The starting design is a nanobody that sits against a Corynebacterium N-acetyltransferase, using its three CDR loops and part of its framework. Residues are numbered sequentially along each chain, not by an antibody scheme.

Target: MTLVDKKNNDVSVSRNEAESRYEITYADAAKPAGFAEYLINDNDRIFYHTEIDDQFGGRGLASILVGEALKDTFPSGQVVVGLCPFVKGHVEKKGYDGAYRDGTKDDMAFIREMKR

Starting nanobody: QVKLEESGGGLVQAGGSLRLSCAASGSVDNNFFVGWFRQAPGKEREFVADIYLGWGITYYADSVKGRFTIYRDNYKNTVYLQMNSLKPEDTAVYYCNALHISATEPYWGQGTQVTVSS

Predicted complex (target, then binder):
Amino acid sequence: MTLVDKKNNDVSVSRNEAESRYEITYADAAKPAGFAEYLINDNDRIFYHTEIDDQFGGRGLASILVGEALKDTFPSGQVVVGLCPFVKGHVEKKGYDGAYRDGTKDDMAFIREMKR
Amino acid sequence: QVKLEESGGGLVQAGGSLRLSCAASGSVDNNFFVGWFRQAPGKEREFVADIYLGWGITYYADSVKGRFTIYRDNYKNTVYLQMNSLKPEDTAVYYCNALHISATEPYWGQGTQVTVSS
Repeated sequence: MTLVDKKNNDVSVSRNEAESRYEITYADAAKPAGFAEYLINDNDRIFYHTEIDDQFGGRGLASILVGEALKDTFPSGQVVVGLCPFVKGHVEKKGYDGAYRDGTKDDMAFIREMKR
Repeated sequence: QVKLEESGGGLVQAGGSLRLSCAASGSVDNNFFVGWFRQAPGKEREFVADIYLGWGITYYADSVKGRFTIYRDNYKNTVYLQMNSLKPEDTAVYYCNALHISATEPYWGQGTQVTVSS
């Protein structure tokens, strides 16, 4: 799937199941330019951290990445949990046709427990 | 790089209070959990308390709930552990711990001794 940044450079978004994250990568790049991390708790897909490499800031990559991650999540029937500000902000501004809720203290506790 | 400097340990009688400080420097930002683990001689290191800097949300081990309070200095990356109603079983080396939310490996401080005499 080929998408373009604000400077019309080709990017793609993929789900890395082994790392539990979506990655956005420029064509022919060896490493992702950014990622959106998640963990699954029951039927909740908890998006807890989104990061774009500083050298690629200002190109719209976070919006593309999150948009594609939500499109990929929709068929699963899971609830998108916007613990990460980028995902929450995306849903508030662009909408989302699937199930969504804001992150809570308990969701952060879950992330914390899984990282230990 | 992250550097953690603990202070505030010492000797105190049961029922007393101490306040530990952890000054975090380097690349510590609001995406970190910062707090304490402790280790008594012959025991495994155990979680005590931490705070997620971005939200200010706090977490406590059951054994310290109601007696210990963790909080941050809103001005600096310094995290405090106020320890009240201390018991001999609180005797341990207390280690500051910092974990970035996306990482699996934390940073550790050098440790500060807390000794609670009966």

The nanobody's Phe33, Tyr52 and Trp55 gather around Met108 on a target helix. Nearby, its Asp50 forms salt bridges with target Arg112 and Arg116, while its Ile101 rests on target Tyr48, His49, Met108 and Ile111. Every structure and every gain or loss in binding here is computed, and none has been checked by experiment. All mutations are in the nanobody, and each mutant is made from and compared with the baseline, the best design so far.

Problem: Thr58 in CDR2 only grazes target Lys105. What does T58V do?

Solution: The mutant scores level with the baseline, which is kept. Valine is similar in size and makes the same faint contact, so the hydroxyl seems to matter little.

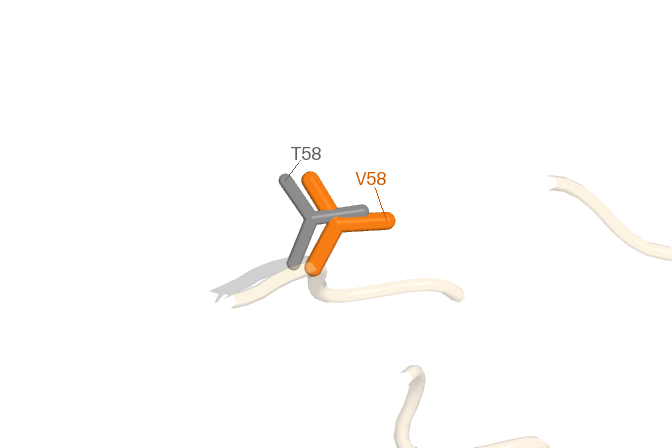
T58V, with no target residue near enough to draw; close-ups show old side chains in gray, new ones in orange and target residues in blue. The close-ups each come from a single predicted structure, whose polar contacts are dashed; a bond that most other predictions lack is treated as absent in the text.

Problem: Phe33 in CDR1 lies against target Met108 and Arg112, and Leu99 in CDR3 brushes target Lys115. How do F33N and L99I fare together?

Solution: The calculation strongly disfavors them and finds no reliable pose. Losing the well-packed ring is the likelier cause, though the pair cannot be separated.

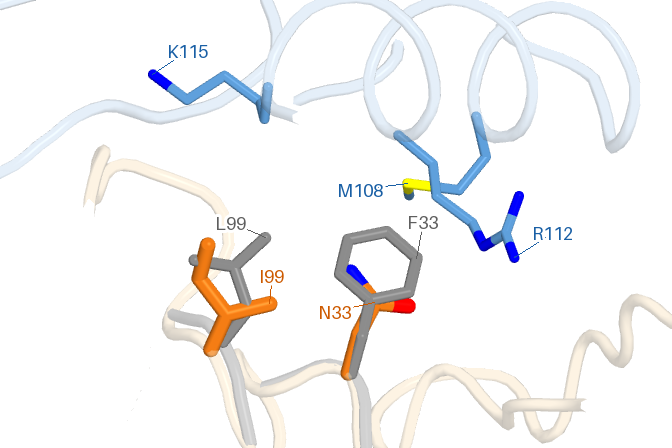
F33N and L99I overlaid on the baseline pose, with target Met108, Arg112 and Lys115.

Problem: Leu99 and Ala103 in CDR3 both skim target Lys115. What follows from L99Q with A103S?

Solution: The pair is predicted to stabilize the complex and enters the baseline. Gln99 hydrogen-bonds to the backbone of target Lys115, while Ser103 remains peripheral. The nanobody's Thr104 now leans on that lysine, and its Tyr59 bonds to the backbone of target Lys105. Glutamine's amide, able to bond where leucine cannot, may explain the gain, but it is not tested alone.

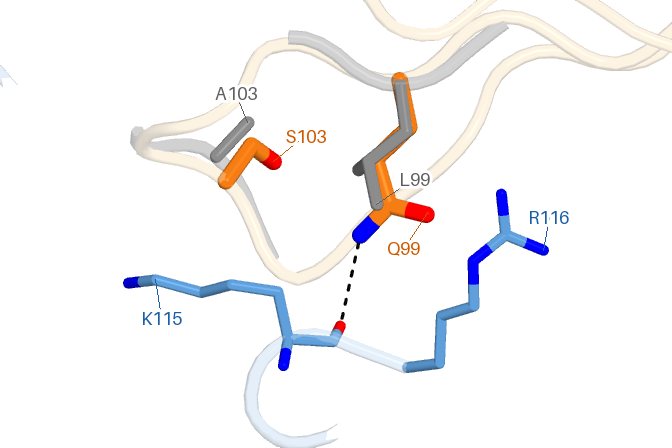
L99Q and A103S beside target Lys115 and Arg116.

Problem: In CDR2, Ile57 rests on target Lys105, and Thr58 now makes a backbone hydrogen bond with it. What about I57L with T58W?

Solution: This mutant scores far below the baseline. Trp58 keeps the bond, but Leu57 shifts to target Met108. The nanobody's Phe47 leaves target Arg112, and its Tyr59 loses a bond to the backbone of target Ala109. Replacing two beta-branched residues may disturb how CDR2 sits.

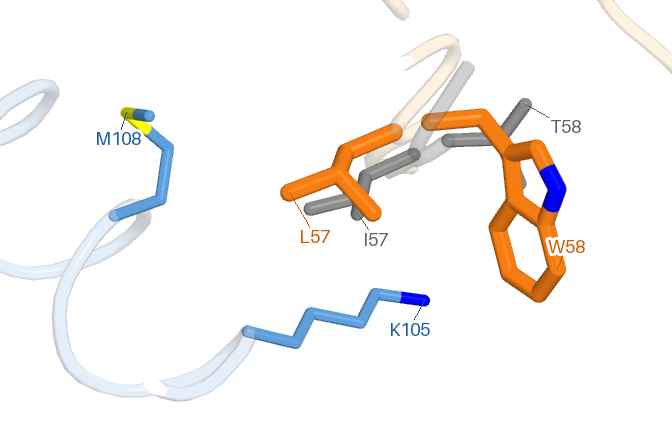
I57L and T58W near target Lys105 and Met108.

Problem: Thr58 has its backbone bond with target Lys105, and Asn97 in CDR3 hardly reaches target Arg116. How does T58W do alongside N97D?

Solution: The calculation disfavors the combination. Asp97 forms salt bridges with target Arg112 and Arg116, but Trp58 trades the bond for packing, and neighboring Tyr59 loses its hold on target Lys105. Tryptophan's bulk may cost more than the new charge earns.

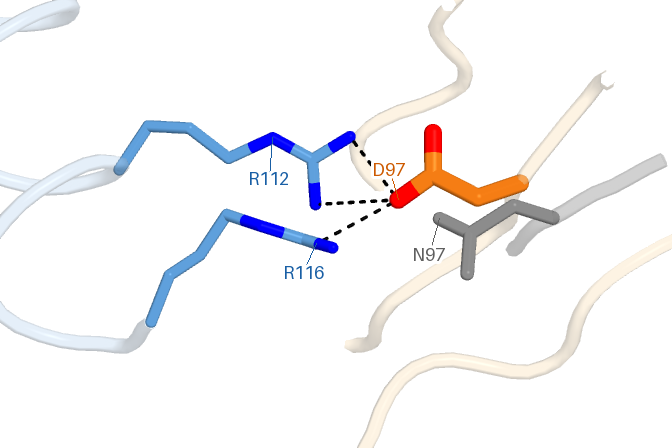
N97D with target Arg112 and Arg116.

Problem: Tyr59 in CDR2 covers target Lys105, Met108, Ala109 and Arg112, bonding to the helix backbone, while Asn97 is at the fringe of target Arg116. What results from Y59W with N97D?

Solution: The mutant scores above the baseline and replaces it. Trp59 gives up the hydrogen bonds but covers target Met108, Ala109 and Arg112. Asp97 forms a salt bridge with that arginine, and Gln99 now bonds to it too. The nanobody's Trp55 reaches target Cys84 and Pro85, while its Ile101 slips off target Met108. A broad ring on the helix and an acid beside the arginine plausibly share the credit.

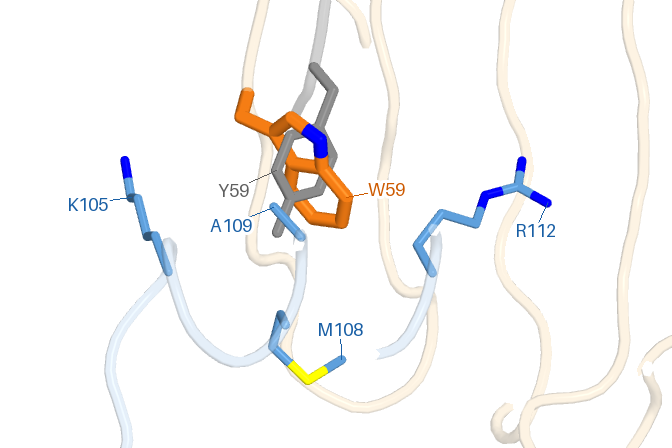
Y59W against target Lys105, Met108, Ala109 and Arg112.

Problem: Phe33 contacts target Met108 and Arg112. What is the effect of F33L alone?

Solution: It is predicted to destabilize the complex greatly, and no dependable pose emerges. Hydrophobicity alone seems insufficient: a flat ring probably fits better against methionine and arginine.

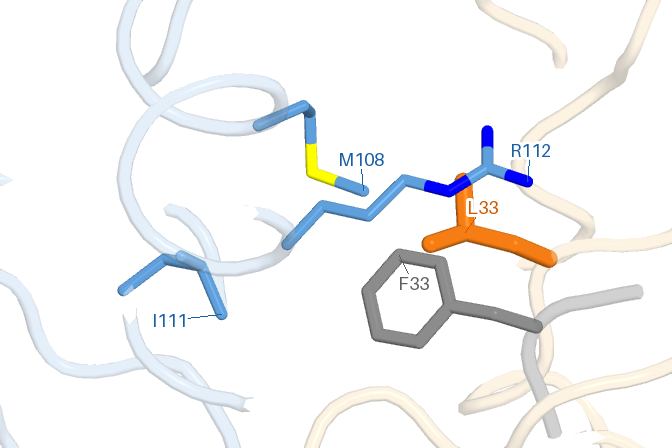
F33L near target Met108, Ile111 and Arg112.

Problem: Gly35 in CDR1 scarcely meets target Arg112, while Asp50 in CDR2 forms a salt bridge with it. How do G35D and D50E compare?

Solution: They score well below the baseline, although both acids pair with the arginine. The nanobody's Trp59 loses that arginine, and its Trp55 leaves target Cys84 and Pro85. Added bulk and crowded negative charge may unsettle the packing.

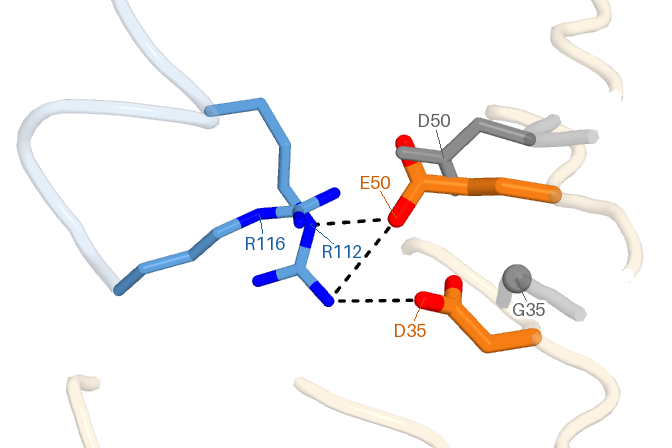
G35D and D50E with target Arg112 and Arg116.

Problem: Phe33 and Trp59 both touch target Met108 and Arg112, and Trp59 also covers target Ala109. What happens with F33E and W59Y?

Solution: The pair is heavily disfavored by the calculation, with no trustworthy pose. Tyrosine served at 59 earlier, so suspicion falls mainly on putting a charge beside the methionine in place of a ring.

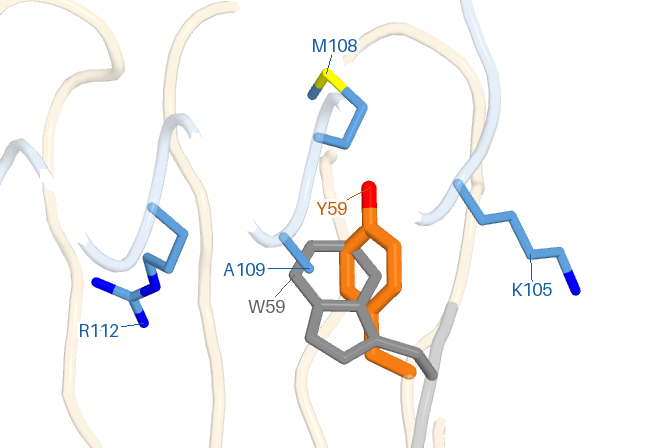
W59Y overlaid on the baseline pose, with target Lys105, Met108, Ala109 and Arg112.

Problem: In CDR3, Asp97 pairs with target Arg112, and Ser102 hydrogen-bonds to target Glu37. What do D97N and S102R bring?

Solution: A large destabilization is predicted. Asn97 keeps only a hydrogen bond to the arginine. Arg102 lies on target Phe35 and His49 and forms salt bridges with target Glu37 and Glu51, but approaches target Arg21. That repulsion, or the lost charge at 97, may outweigh the gains.

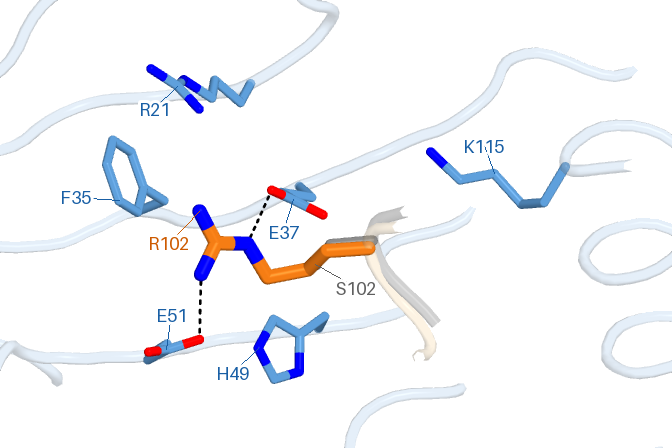
S102R among target Arg21, Phe35, Glu37, His49 and Glu51.

Problem: Asp50 pairs with target Arg112, and Ser103 lightly touches target Lys115. Where do D50R and S103A land?

Solution: The mutant scores far below the baseline and lacks a reliable pose. Arginine at 50 would face another positive charge, a likelier cause than restoring the peripheral alanine.

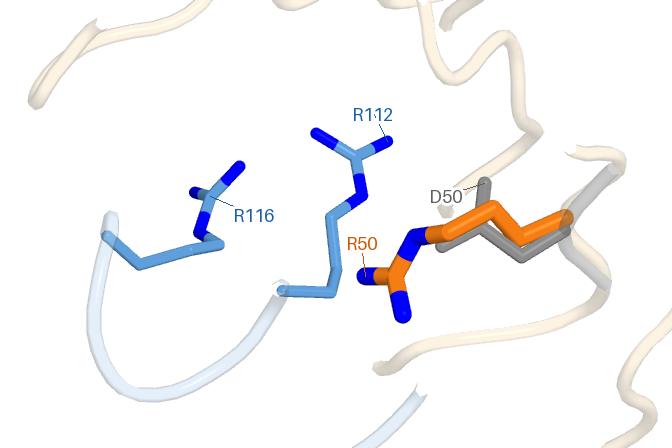
D50R overlaid on the baseline pose, with target Arg112 and Arg116.

Problem: Trp59 spans target Met108, Ala109 and Arg112, while the nanobody's Glu105 in CDR3 has no lasting contact. What comes of W59I with E105D?

Solution: The calculation disfavors this mutant. Ile59 reaches only target Ala109, and Asp105 stays out of contact. The nanobody's Ile101 regains target Met108, but that apparently cannot make up for the missing ring.

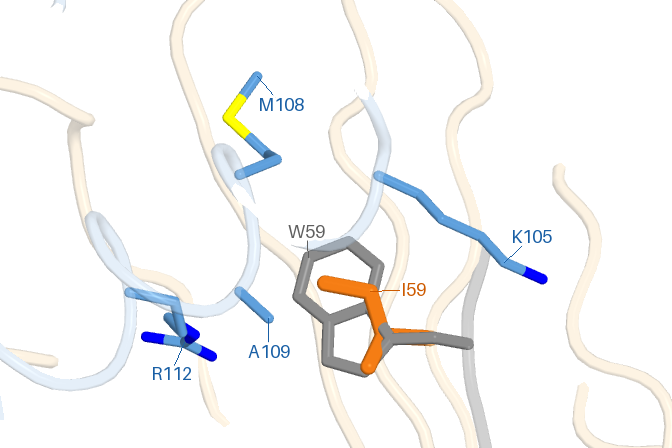
W59I beside target Lys105, Met108, Ala109 and Arg112.

Problem: Tyr52 in CDR2 leans on target Met108, and Ile101 in CDR3 on target Tyr48 and His49. How are Y52H and I101T received?

Solution: Together they are predicted to destabilize the complex severely. His52 holds no stable contact, and Thr101 only brushes target His49 and Lys115. Smaller, more polar side chains seem to weaken both patches.

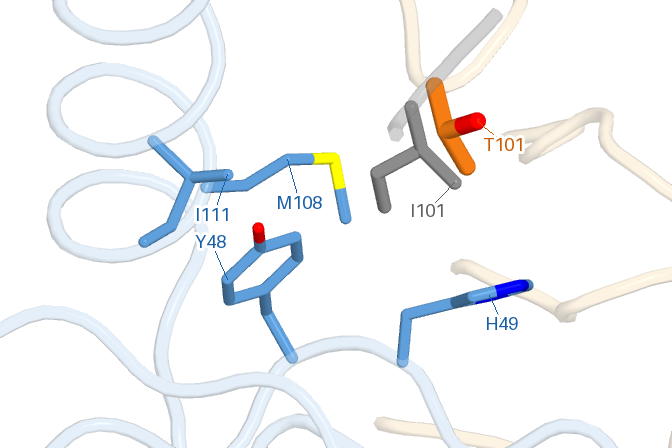
I101T near target Tyr48, His49, Met108 and Ile111.

Problem: Tyr52 sits against target Met108. What does Y52T do by itself?

Solution: It scores much lower than the baseline. Thr52 still touches the methionine, and the nanobody's Trp55 loses target Cys84. These small changes hardly explain the drop, though the ring may help support CDR2.

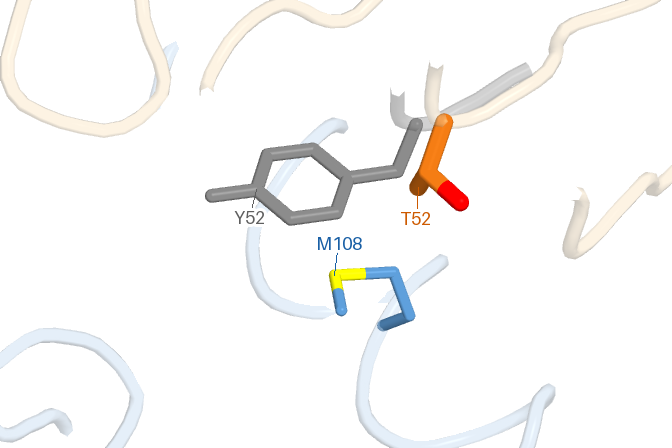
Y52T next to target Met108.

Problem: Phe33 lies on target Met108 and Arg112. How does F33H fare?

Solution: The calculation strongly disfavors it and settles on no convincing pose. Histidine is aromatic but smaller and more polar. With the other substitutions here, this suggests a need for a ring that is also nonpolar.

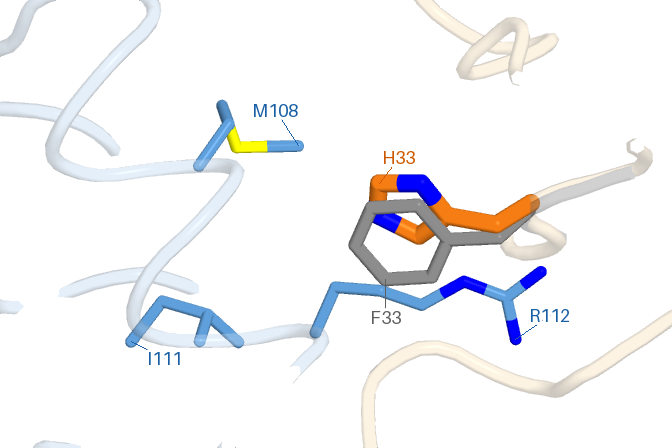
F33H overlaid on the baseline pose, with target Met108, Ile111 and Arg112.

Problem: Trp55 in CDR2 contacts target Leu83, Cys84, Pro85 and Met108. What follows from W55L?

Solution: Leucine is favored by the calculation and joins the baseline. It only grazes target Leu83, Pro85 and Met108, while the nanobody's Ile57 gains packing on that methionine. Removing bulk may let CDR2 settle onto the helix, though the contacts alone do not explain the gain.

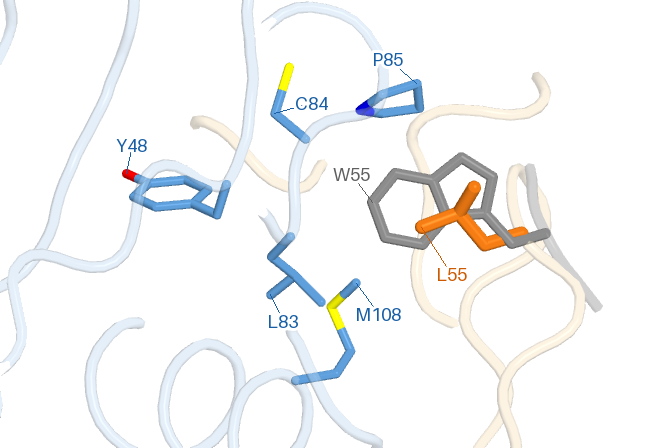
W55L with target Tyr48, Leu83, Cys84, Pro85 and Met108.

Problem: Trp59 covers target Met108, Ala109 and Arg112, and Gln99 bonds to target Arg112 and the backbone of target Lys115. What about W59Y with Q99L?

Solution: These reversions score far below the baseline. Tyr59 recovers its bonds to the helix backbone, and Leu99 rests on target Lys115 and Arg116. However, glutamine's hydrogen bonds vanish, as does the salt bridge from the nanobody's Asp97. Gln99 may help organize the polar contacts around target Arg112, although the change at 59 could also contribute.

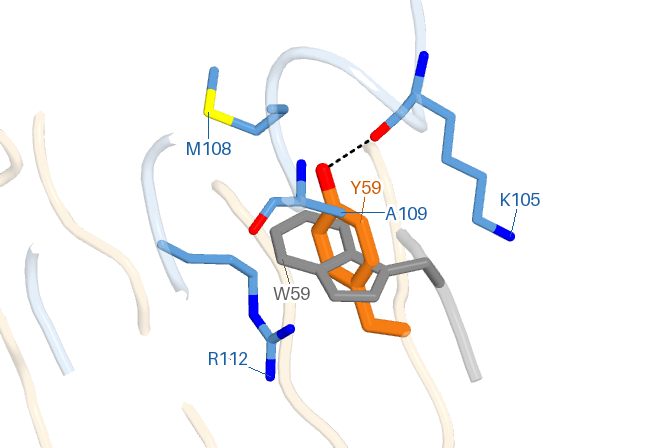
W59Y against target Lys105, Met108, Ala109 and Arg112.

Problem: Ile101 rests on target Tyr48 and His49. What is the effect of I101A?

Solution: The mutation is predicted to destabilize the complex greatly, leaving the pose uncertain. Alanine is probably too small to cover these rings, as threonine may have been.

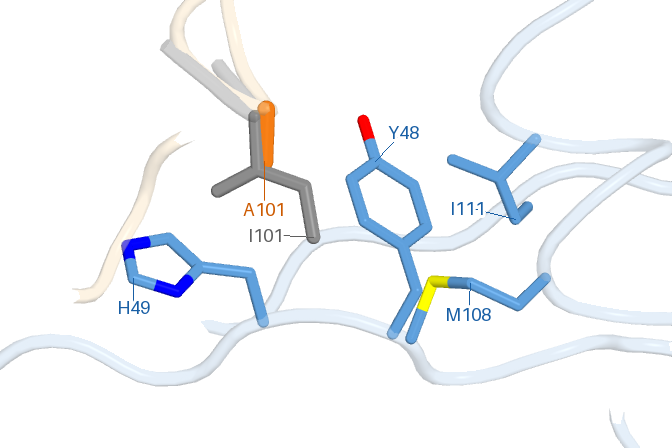
I101A overlaid on the baseline pose, with target Tyr48, His49, Met108 and Ile111.

Problem: Leu55 skims target Leu83, Pro85 and Met108, and Asp97 pairs with target Arg112. How do L55V and D97T fare?

Solution: The calculation heavily disfavors the pair and yields no dependable pose. Threonine cannot form the salt bridge, and valine may be too short or too restrictive for the loop. Either could be responsible.

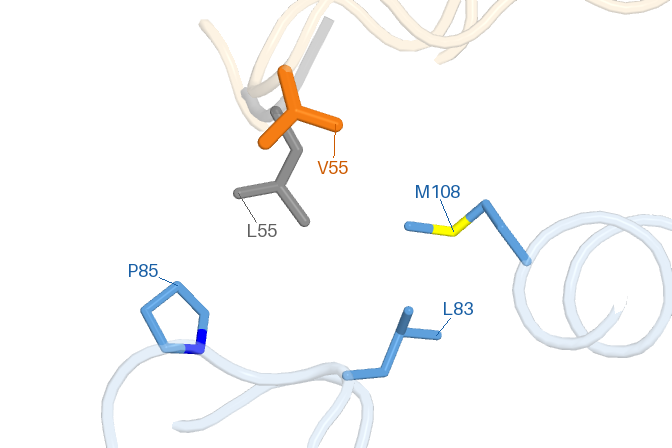
L55V near target Leu83, Pro85 and Met108.

The best design carries W55L, Y59W, N97D, L99Q and A103S. It scores far above the starting nanobody, and its interface is predicted with confidence.

Final nanobody: QVKLEESGGGLVQAGGSLRLSCAASGSVDNNFFVGWFRQAPGKEREFVADIYLGLGITWYADSVKGRFTIYRDNYKNTVYLQMNSLKPEDTAVYYCDAQHISSTEPYWGQGTQVTVSS

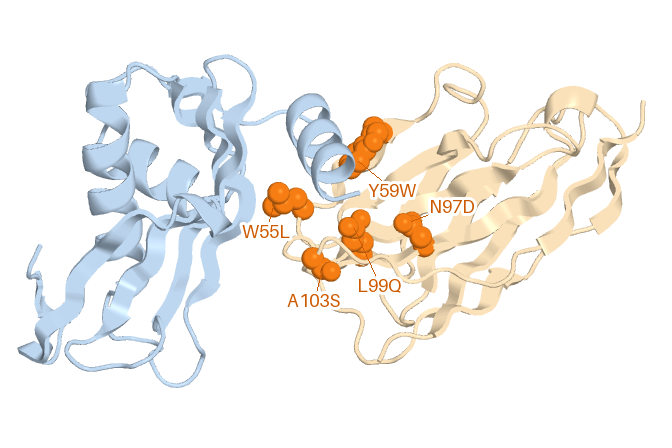
The final complex, with the target in pale blue, the nanobody in pale orange and side chains that differ from the start as orange spheres.

The predictions favor a binder built around target Met108 and Arg112. Nanobody Phe33, Tyr52 and Trp59 supply rings on this helix, supported by Ile57. Asp50 and Asp97 supply short acids for the arginine, and Gln99 bonds to both it and the backbone of target Lys115. A second patch, target Tyr48 and His49, suits a sizeable hydrophobic residue such as Ile101, with the small Ser102 bonding to target Glu37. At 55, leucine is preferred to tryptophan.

The calculations argue against replacing Phe33, or shrinking the side chains at 52, 59 and 101. Paired mutations also caution against tryptophan at 58, arginine at 50 or 102, removing the charge at 97, and crowding more acid around target Arg112. Extra salt bridges or wider contact do not by themselves improve predicted binding.